Substitutions in a minibinder against Bdellovibrio bacteriovorus thymidine kinase

Target, thymidine kinase: MSEFSYVHTRGWVEVVVGSMFSGKTEELIRRLRRAEFARLQIQVFKPIIDKRYNEMAVTSHDLTTIDSTPIHDAEEIWNLLKPNTKVVGIDEGQFFGQNLVQIAQDLADRGLRVIIAGLDTDWQGKPFEPMPTLMAVAESVTKQHAVCVVCGAPASRTQRTAGGDGQVLVGTHDAYEARCRQHFKPEVDAPTLDWKLKREMEIS

Starting binder, 73 residues: SIFKEVVEESMERMGLTGYDEEEFEFFVSFVFEFVLYVLGKGVLTREELKEFIEKHKDYLKSRFLEFREARKQ

A model of the two together, with the target as the first chain:
């Protein structure tokens, strides 16, 4: 029995995870295009974000050849799913709620191939739900890595490289770079210490 | 960091209180990743970050409350 025959008889969940710069969205797109070449009907969903900010990222959208449907909640997929869809792609899974886990499994139980791309860890490398739970229940997990700019090793951390002169440096890719475990140097977090003290005072 | 300070102040404005360290760290990371995703480019001042969080407060609040609810299981 070939794997193509297996695909036509049941559904499953695939996850593609990785940090910023890891190429996870590109891998999602590559899989979806192969499904299209196999003449399978696909639908792609992504989180809905303020249109003004999404339009500022149009270059990323203009580089894709696959249309996507922005949604607020994974539950909306049921109302938008076309009868002949065989493959469901979901990008930026980390911005959906925990109910994405059950929705993905229910779609797979219905016989669909479900491919979800997202961040499995945050910028510090800490697990970032719902992706770790999706990785646990999925039939296939692909963890992409970026390349550490210091040493070339696999990288899963996002290092801040600029800012701090009285400004908050957030939301720019040129202020961050990929770093491996060894070369990642998180800032000392004085607010974390203050937070613990503040919490203790409020509790007591 | 200035980022954590702004997030903490914004949580108070949203009425998100009584959280523990795990809930706070989750929300800080979520807001950070969300800001990175939405903006793509630029540097935010303290006031710009505050305004950004306020603009998306209903979405951000819902994700925090969902995290809190999921932990009870």
């Amino acid at each position: 029995m070939s794997e193509f025959s297996y695909v036509h008889t049941r559904g499953w969940v695939e996850v593609v995870v990785g940090s910023m710069f890891s190429g996870k969205t590109e891998e999602l797109i590559r899989r979806l295009r192969r499904a299209e070449f196999a003449r399978l009907q696909i639908q792609v969903f992504k989180p809905i974000i303020d249109k003004r900010y999404n339009e500022m990222a149009v270059t990323s959208h203009d580089l894709t050849t696959i249309d996507s449907t922005p949604i607020h909640d994974a539950e909306e997929i049921w109302n938008l799913l076309k009868p002949n869809t065989k493959v469901v792609g979901i990008d930026e899974g980390q911005f959906f709620g925990q109910n994405l886990v059950q929705i993905a499994q229910d779609l797979a139980d219905r016989g669909l191939r479900v491919i979800i791309a997202g961040l499995d860890t945050d910028w510090q490398g800490k697990p970032f739900e719902p992706m770790p739970t999706l990785m646990a229940v999925a039939e296939s997990v692909t963890k992409q890595h970026a390349v550490c700019v210091v040493c070339g090793a696999p990288a899963s951390r996002t290092q801040r490289t600029a800012g701090g002169d009285g400004q908050v440096l957030v939301g720019t890719h040129d202020a961050y770079e990929a770093r491996c475990r060894q070369h990642f140097k998180p800032e000392v977090d004085a607010p974390t210490l203050d937070w613990k003290l503040k919490r203790e005072m409020e509790i007591s | 960091s200035i980022f954590k300070e702004v997030v903490e102040e914004s949580m108070e404005r949203m009425g998100l209180t009584g959280y523990d360290e795990e809930e706070f760290e989750f929300f800080v990371s979520f807001v950070f990743e969300f800001v990175l995703y939405v903006l793509g480019k630029g540097v935010l001042t303290r006031e710009e970050l505050k305004e950004f969080i306020e603009k998306h407060k209903d979405y951000l609040k819902s994700r925090f409350l969902e995290f809190r609810e999921a932990r009870k299981q």

All structures, contacts and binding effects described here were predicted by computation, and none was measured.

The starting binder laid its second helix across a largely hydrophobic target surface that included I49, Y53, F95, L119, W123, F128 and Y176. Binder F30, F34 and Y37 gathered around target F95, while binder S29 and E33 hydrogen-bonded to target D122 and the W123 backbone, respectively. The following binder loop ran beside target G171, and helix 3 reached target D50, Y53, G97 and Q98. Every substitution below was in the binder.

The first design carried K41→R, in the loop after helix 2. Against the target, it was predicted to perform on par with the starting binder. The lysine had shared a backbone hydrogen bond with target G171. In a shifted pose, the arginine made one with target A57 instead and rested against A57 and T172. This looked like an even trade, and the starting sequence remained the current lead.

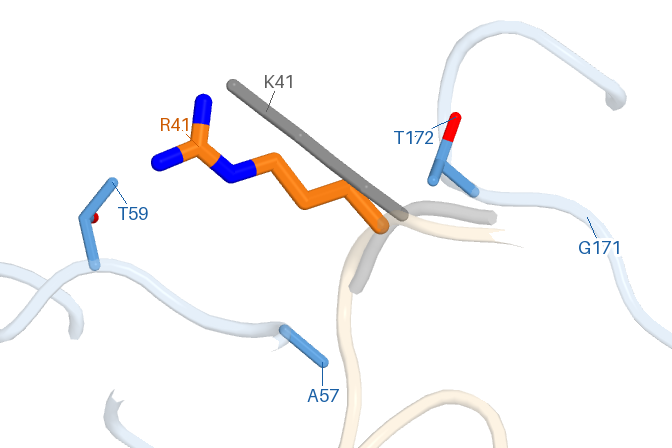
K41→R, with the old side chain in gray, the new one in orange, and target A57, T59, G171 and T172 in blue. In every panel, a dashed line is a polar contact in that particular model; only those that persist from model to model count as bonds in the text.

Next came F30→L in helix 2, which improved predicted binding. The phenylalanine had touched target F95 and F128. The leucine kept only F128, but binder F26 now reached that ring too. A smaller hydrophobic side chain may have let its neighbor settle against the same patch. This design became the current lead.

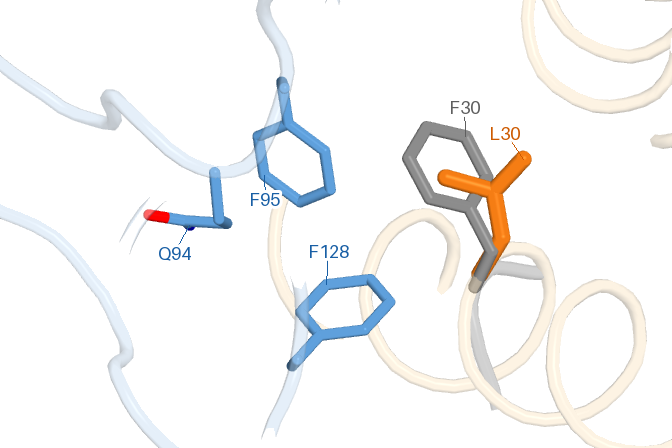
F30→L beside target Q94, F95 and F128.

With L44→M in the loop, the modelled grip was no tighter or looser than before. The leucine had formed backbone hydrogen bonds with target L169 and V170; the methionine formed them with V168 and V170 and lay against Y53 and V168. Helix 1 gained contacts, while helix 2 lost some packing against target D122 and W123. The changes may have cancelled, and L44 stayed.

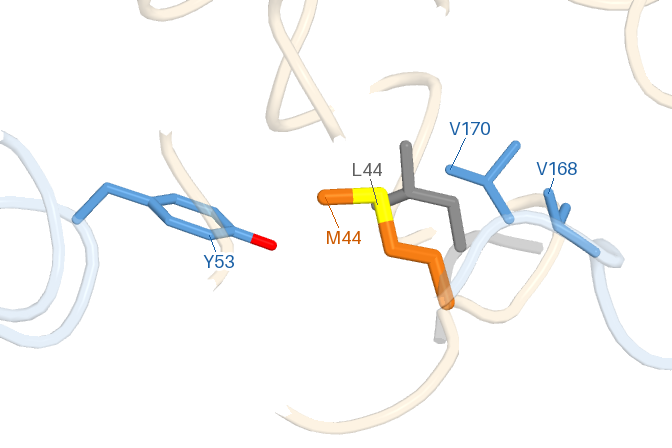
L44→M with target Y53, V168 and V170.

With G42→Y, also in the loop, predicted affinity sank far below that of the current lead. The glycine had shared a backbone hydrogen bond with target T172, but the variant could not be placed reliably on the target. Glycine permits tight turns and close approaches, so a bulky ring plausibly disrupted one or both. The substitution was dropped.

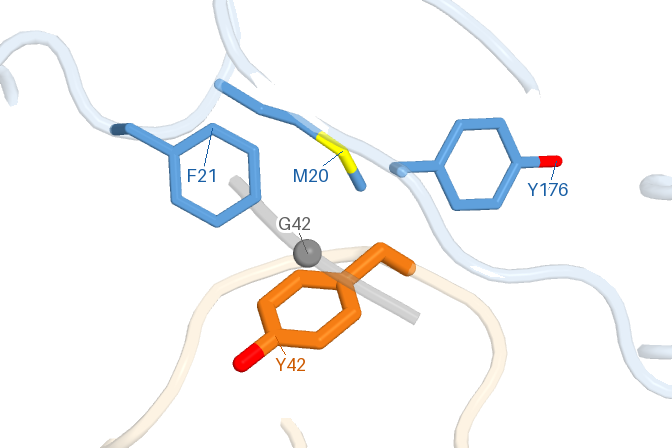
G42→Y with target M20, F21 and Y176, the old binder overlaid on the new pose.

The K41→H design was computed to be a weaker binder than the current lead. In that lead, the lysine only grazed target T172, whereas the histidine contacted and hydrogen-bonded to target A57 and V170. The binder moved, however, parting its F3 from target V170 and its F32 from target Y176. New loop contacts apparently did not repay what was lost elsewhere, and K41 stayed.

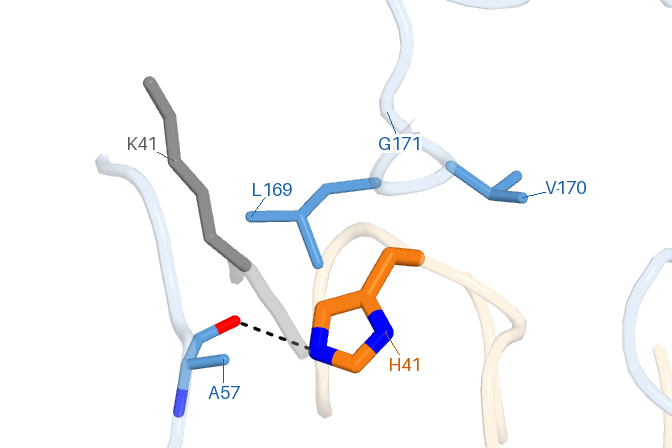
K41→H with target A57, L169, V170 and G171, the old binder overlaid on the new pose.

The next design combined V43→G in the loop with Y59→F and F67→Y in helix 3, and was predicted to perform slightly better than the current lead. Glycine gave up the valine's packing against target V168 and only skimmed that stretch. Position 59 stayed against target F95 but lost its hydrogen bond to that backbone. Binder Y67 reached target E129, where the phenylalanine had lacked a steady partner. In the adjusted pose, binder L30 met target F95, and binder R63 hydrogen-bonded to the target backbone at H72 and F95 in place of Q94. The small gain could not be assigned to any one substitution, and all three were carried forward.

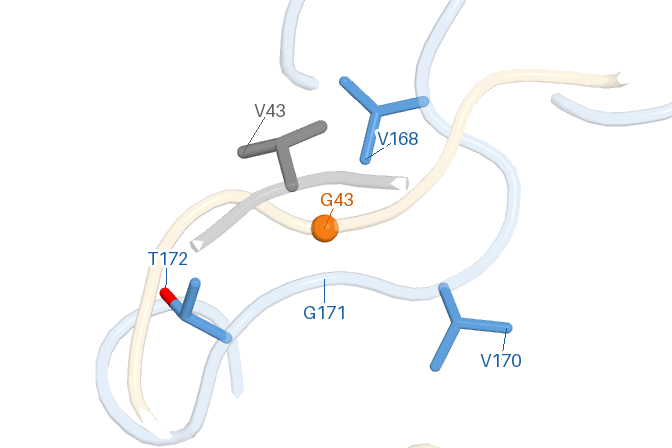
V43→G alongside target V168, V170, G171 and T172.

Then came H56→R, E66→D and K72→R, all in helix 3, which together left predicted binding about where it was. The histidine had hardly reached the target; R56 formed a salt bridge with target D50 but also approached the positive charge of target R52. Binder E66 had sat near the like-charged target D73, while the shorter aspartate met target G97 and Q98 and hydrogen-bonded to the Q98 backbone. Position 72 made no lasting contact either way. Repulsion may have offset the new attractions, and the set was not kept.

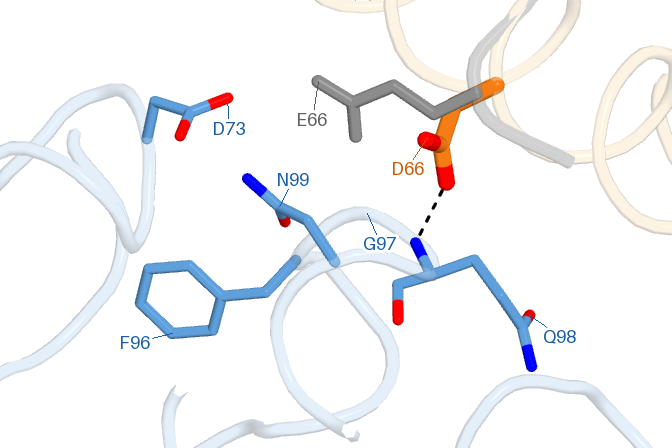
E66→D near target D73, G97 and Q98.

With L36→W and Y37→I in helix 2, the modelled grip was far looser than before. Binder L36 had rested against target V170 and Y176, and binder Y37 against target P47, I49, E92 and F95. No dependable arrangement emerged for the variant. Tryptophan may have been too large, or the short, branched isoleucine unable to cover the tyrosine's surface, but the effects could not be separated. Both were discarded.

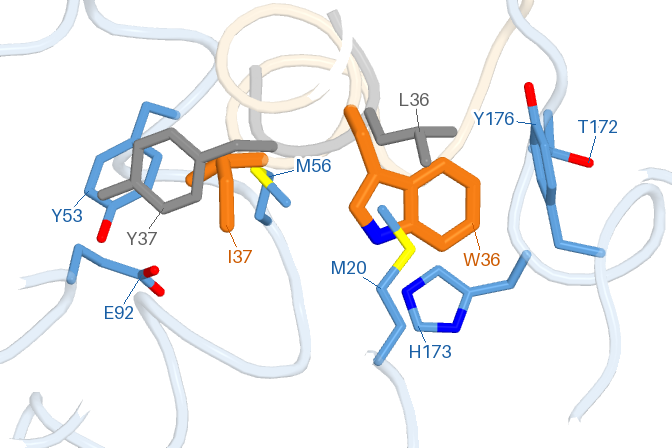
L36→W and Y37→I with target residues including M20, Y53, E92 and Y176.

For F26→M, E33→M and V38→I, also in helix 2, expected affinity fell below that of the current lead. Position 26 kept target F128 but lost E129. Position 33 lost target L119 and the hydrogen bond to the W123 backbone, which methionine is poorly equipped to make. Position 38 kept target I49 and exchanged Y53 for a backbone bond with S60. As the binder moved, its L30 and F32 lost target F95 and Y176, respectively. Removing the glutamate's polar anchor was a plausible cause, though it was never tested alone. The lead was unchanged.

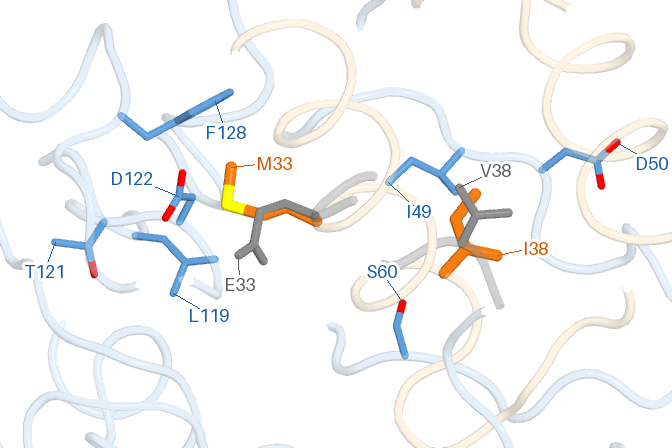
E33→M and V38→I with target residues including I49, S60, L119, D122 and F128.

The design with K41→F, G43→Y, F59→Y and R63→K was predicted to be a much weaker binder than the current lead. Loop positions 41 and 43 had made only glancing contact. In helix 3, F59 had lain against target F95, and R63 had formed a salt bridge with target D73 and hydrogen bonds to the H72 and F95 backbones. The variant had no trustworthy pose from which to read new contacts. Aromatic rings may have crowded the loop, and lysine cannot reproduce arginine's spread of hydrogen bonds. Y59 seemed a less likely culprit, since earlier leads had accommodated it. None was kept.

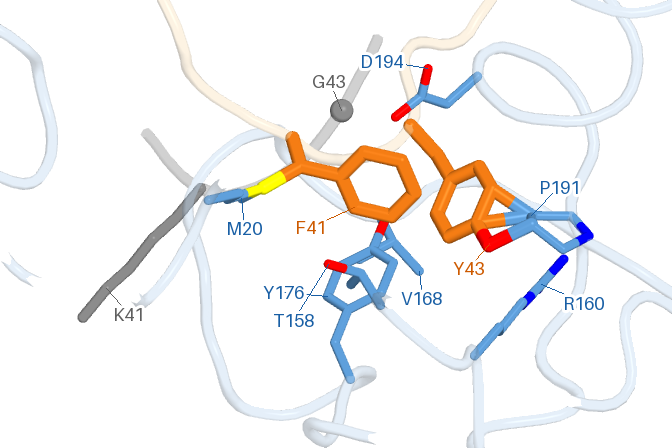
G43→Y and K41→F with target residues including M20, R160, V168 and Y176, the old binder overlaid on the new pose.

Against the target, the I2→E design performed on par with the current lead in the prediction. This helix 1 isoleucine had contacted target L169, L193 and D194, and the glutamate met target V168 in an altered pose. That so different a side chain changed so little suggested those contacts were dispensable. The lead stayed as it was.

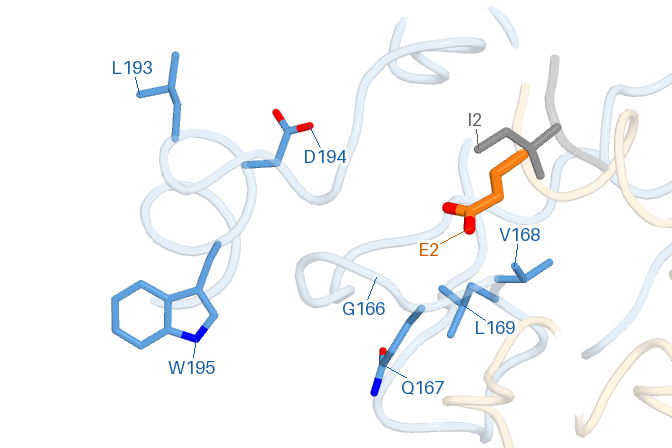
I2→E with target residues including V168, L169, L193 and D194.

Next was T45→S in the loop, which left computed binding essentially alone. The threonine had brushed target Q167 and L169, and the serine made a hydrogen bond to Q167 through its backbone. Helix 1 gained packing as the binder resettled, while binder E33 lost contact with target D122. The threonine's methyl group appeared to matter little, and the substitution was not adopted.

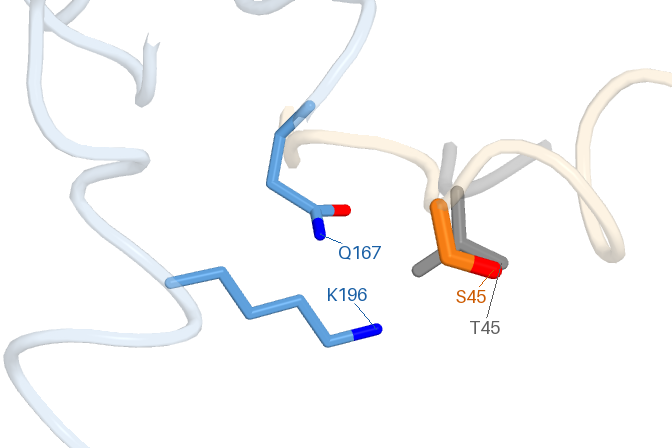
T45→S with target Q167 and K196.

With I2→E, F34→L, K41→R and E66→D together, the modelled grip was tighter than before. E2 held none of the isoleucine's contacts, and R41, like the lysine, touched the target only lightly. L34 in helix 2 kept the phenylalanine's partners, target I49 and F95. Position 66 again traded proximity to target D73 for contact with G97 and a hydrogen bond to the Q98 backbone. In the new pose, binder L39 gained target Y53 and binder V38 lost target I49.

Relieved repulsion and a better-fitting leucine were both reasonable explanations. Only F34→L was new, the others having appeared in neutral designs, but it was not isolated and the benefit may have needed the combination. All four entered the current lead.

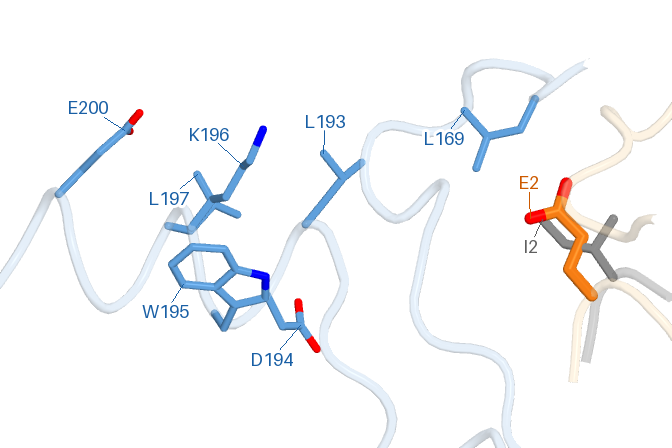
I2→E with target residues including L169, L193, D194 and L197.

For R41→K, G43→V and H56→Y, predicted affinity stayed level with the current lead. Position 41 remained at the fringe of the interface. The valine settled against target Q167 and L169, which glycine had only skimmed, and the tyrosine turned the histidine's faint contact into a hydrogen bond to the target D50 backbone. Meanwhile, binder K55 lost its packing against target D50, and binder R63 its bond to target F95, perhaps cancelling the gains. These substitutions were set aside.

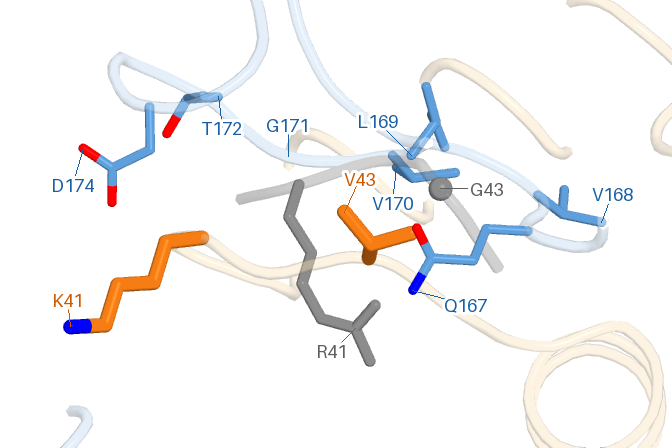
G43→V and R41→K with target residues including Q167, L169, T172 and D174.

The design with E8→R in helix 1 and F26→Y in helix 2 was predicted to be a stronger binder than the current lead. Position 8 had no stable target contact before or after, and both rings at position 26 lay against target F128. With a change in pose, binder R63 regained its salt bridge to target D73 but lost its bond to the F95 backbone, and binder K55 lost packing against target D50. These contacts did not clearly explain the improvement. Both substitutions were kept.

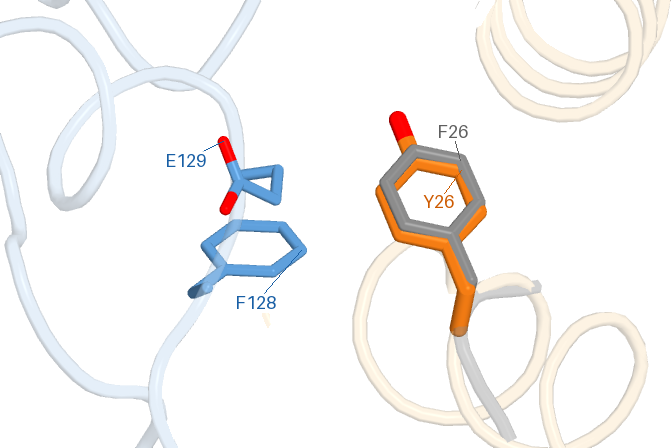
F26→Y beside target F128 and E129.

That design was the best overall, predicted to bind far better than the start and with a confidently modelled interface. It carried I2→E, E8→R, F26→Y, F30→L, F34→L, K41→R, V43→G, Y59→F, E66→D and F67→Y.

Final binder: SEFKEVVRESMERMGLTGYDEEEFEYFVSLVFELVLYVLGRGGLTREELKEFIEKHKDFLKSRFLDYREARKQ

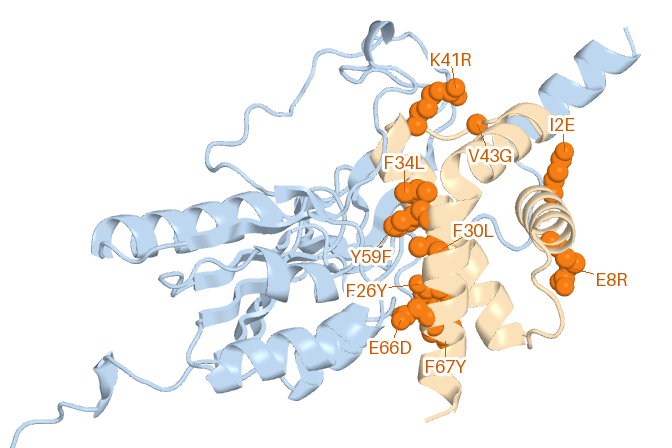
The whole final complex, with the target in pale blue, the binder in pale orange, and side chains that differ from the start as orange spheres.

For this target, the predictions favored an interface carried by helix 2, with leucines at binder positions 30 and 34 over target I49, F95 and F128. Only the leucine at 30 improved predicted binding in a design of its own. Around them, the favored binder placed aromatics at 26, 32 and 37, facing target F128, W123 and F95, respectively, and leucines at 36 and 39 against target Y176 and Y53. Binder S29 and E33 supplied hydrogen bonds to target D122 and W123. On helix 3, the preferred combination was an aromatic at 59 against target F95, arginine at 63 opposite target D73, aspartate at 66 by the target Q98 backbone, and tyrosine at 67 against target E129.

Binder positions 2, 44 and 45 tolerated the changes tried, and the loop did best with lysine or arginine at 41, glycine at 42, and glycine or valine at 43. The predictions argued against aromatic rings at 41 through 43 and, on the evidence of combined substitutions only, against disturbing E33, the L36 and Y37 pair, or R63.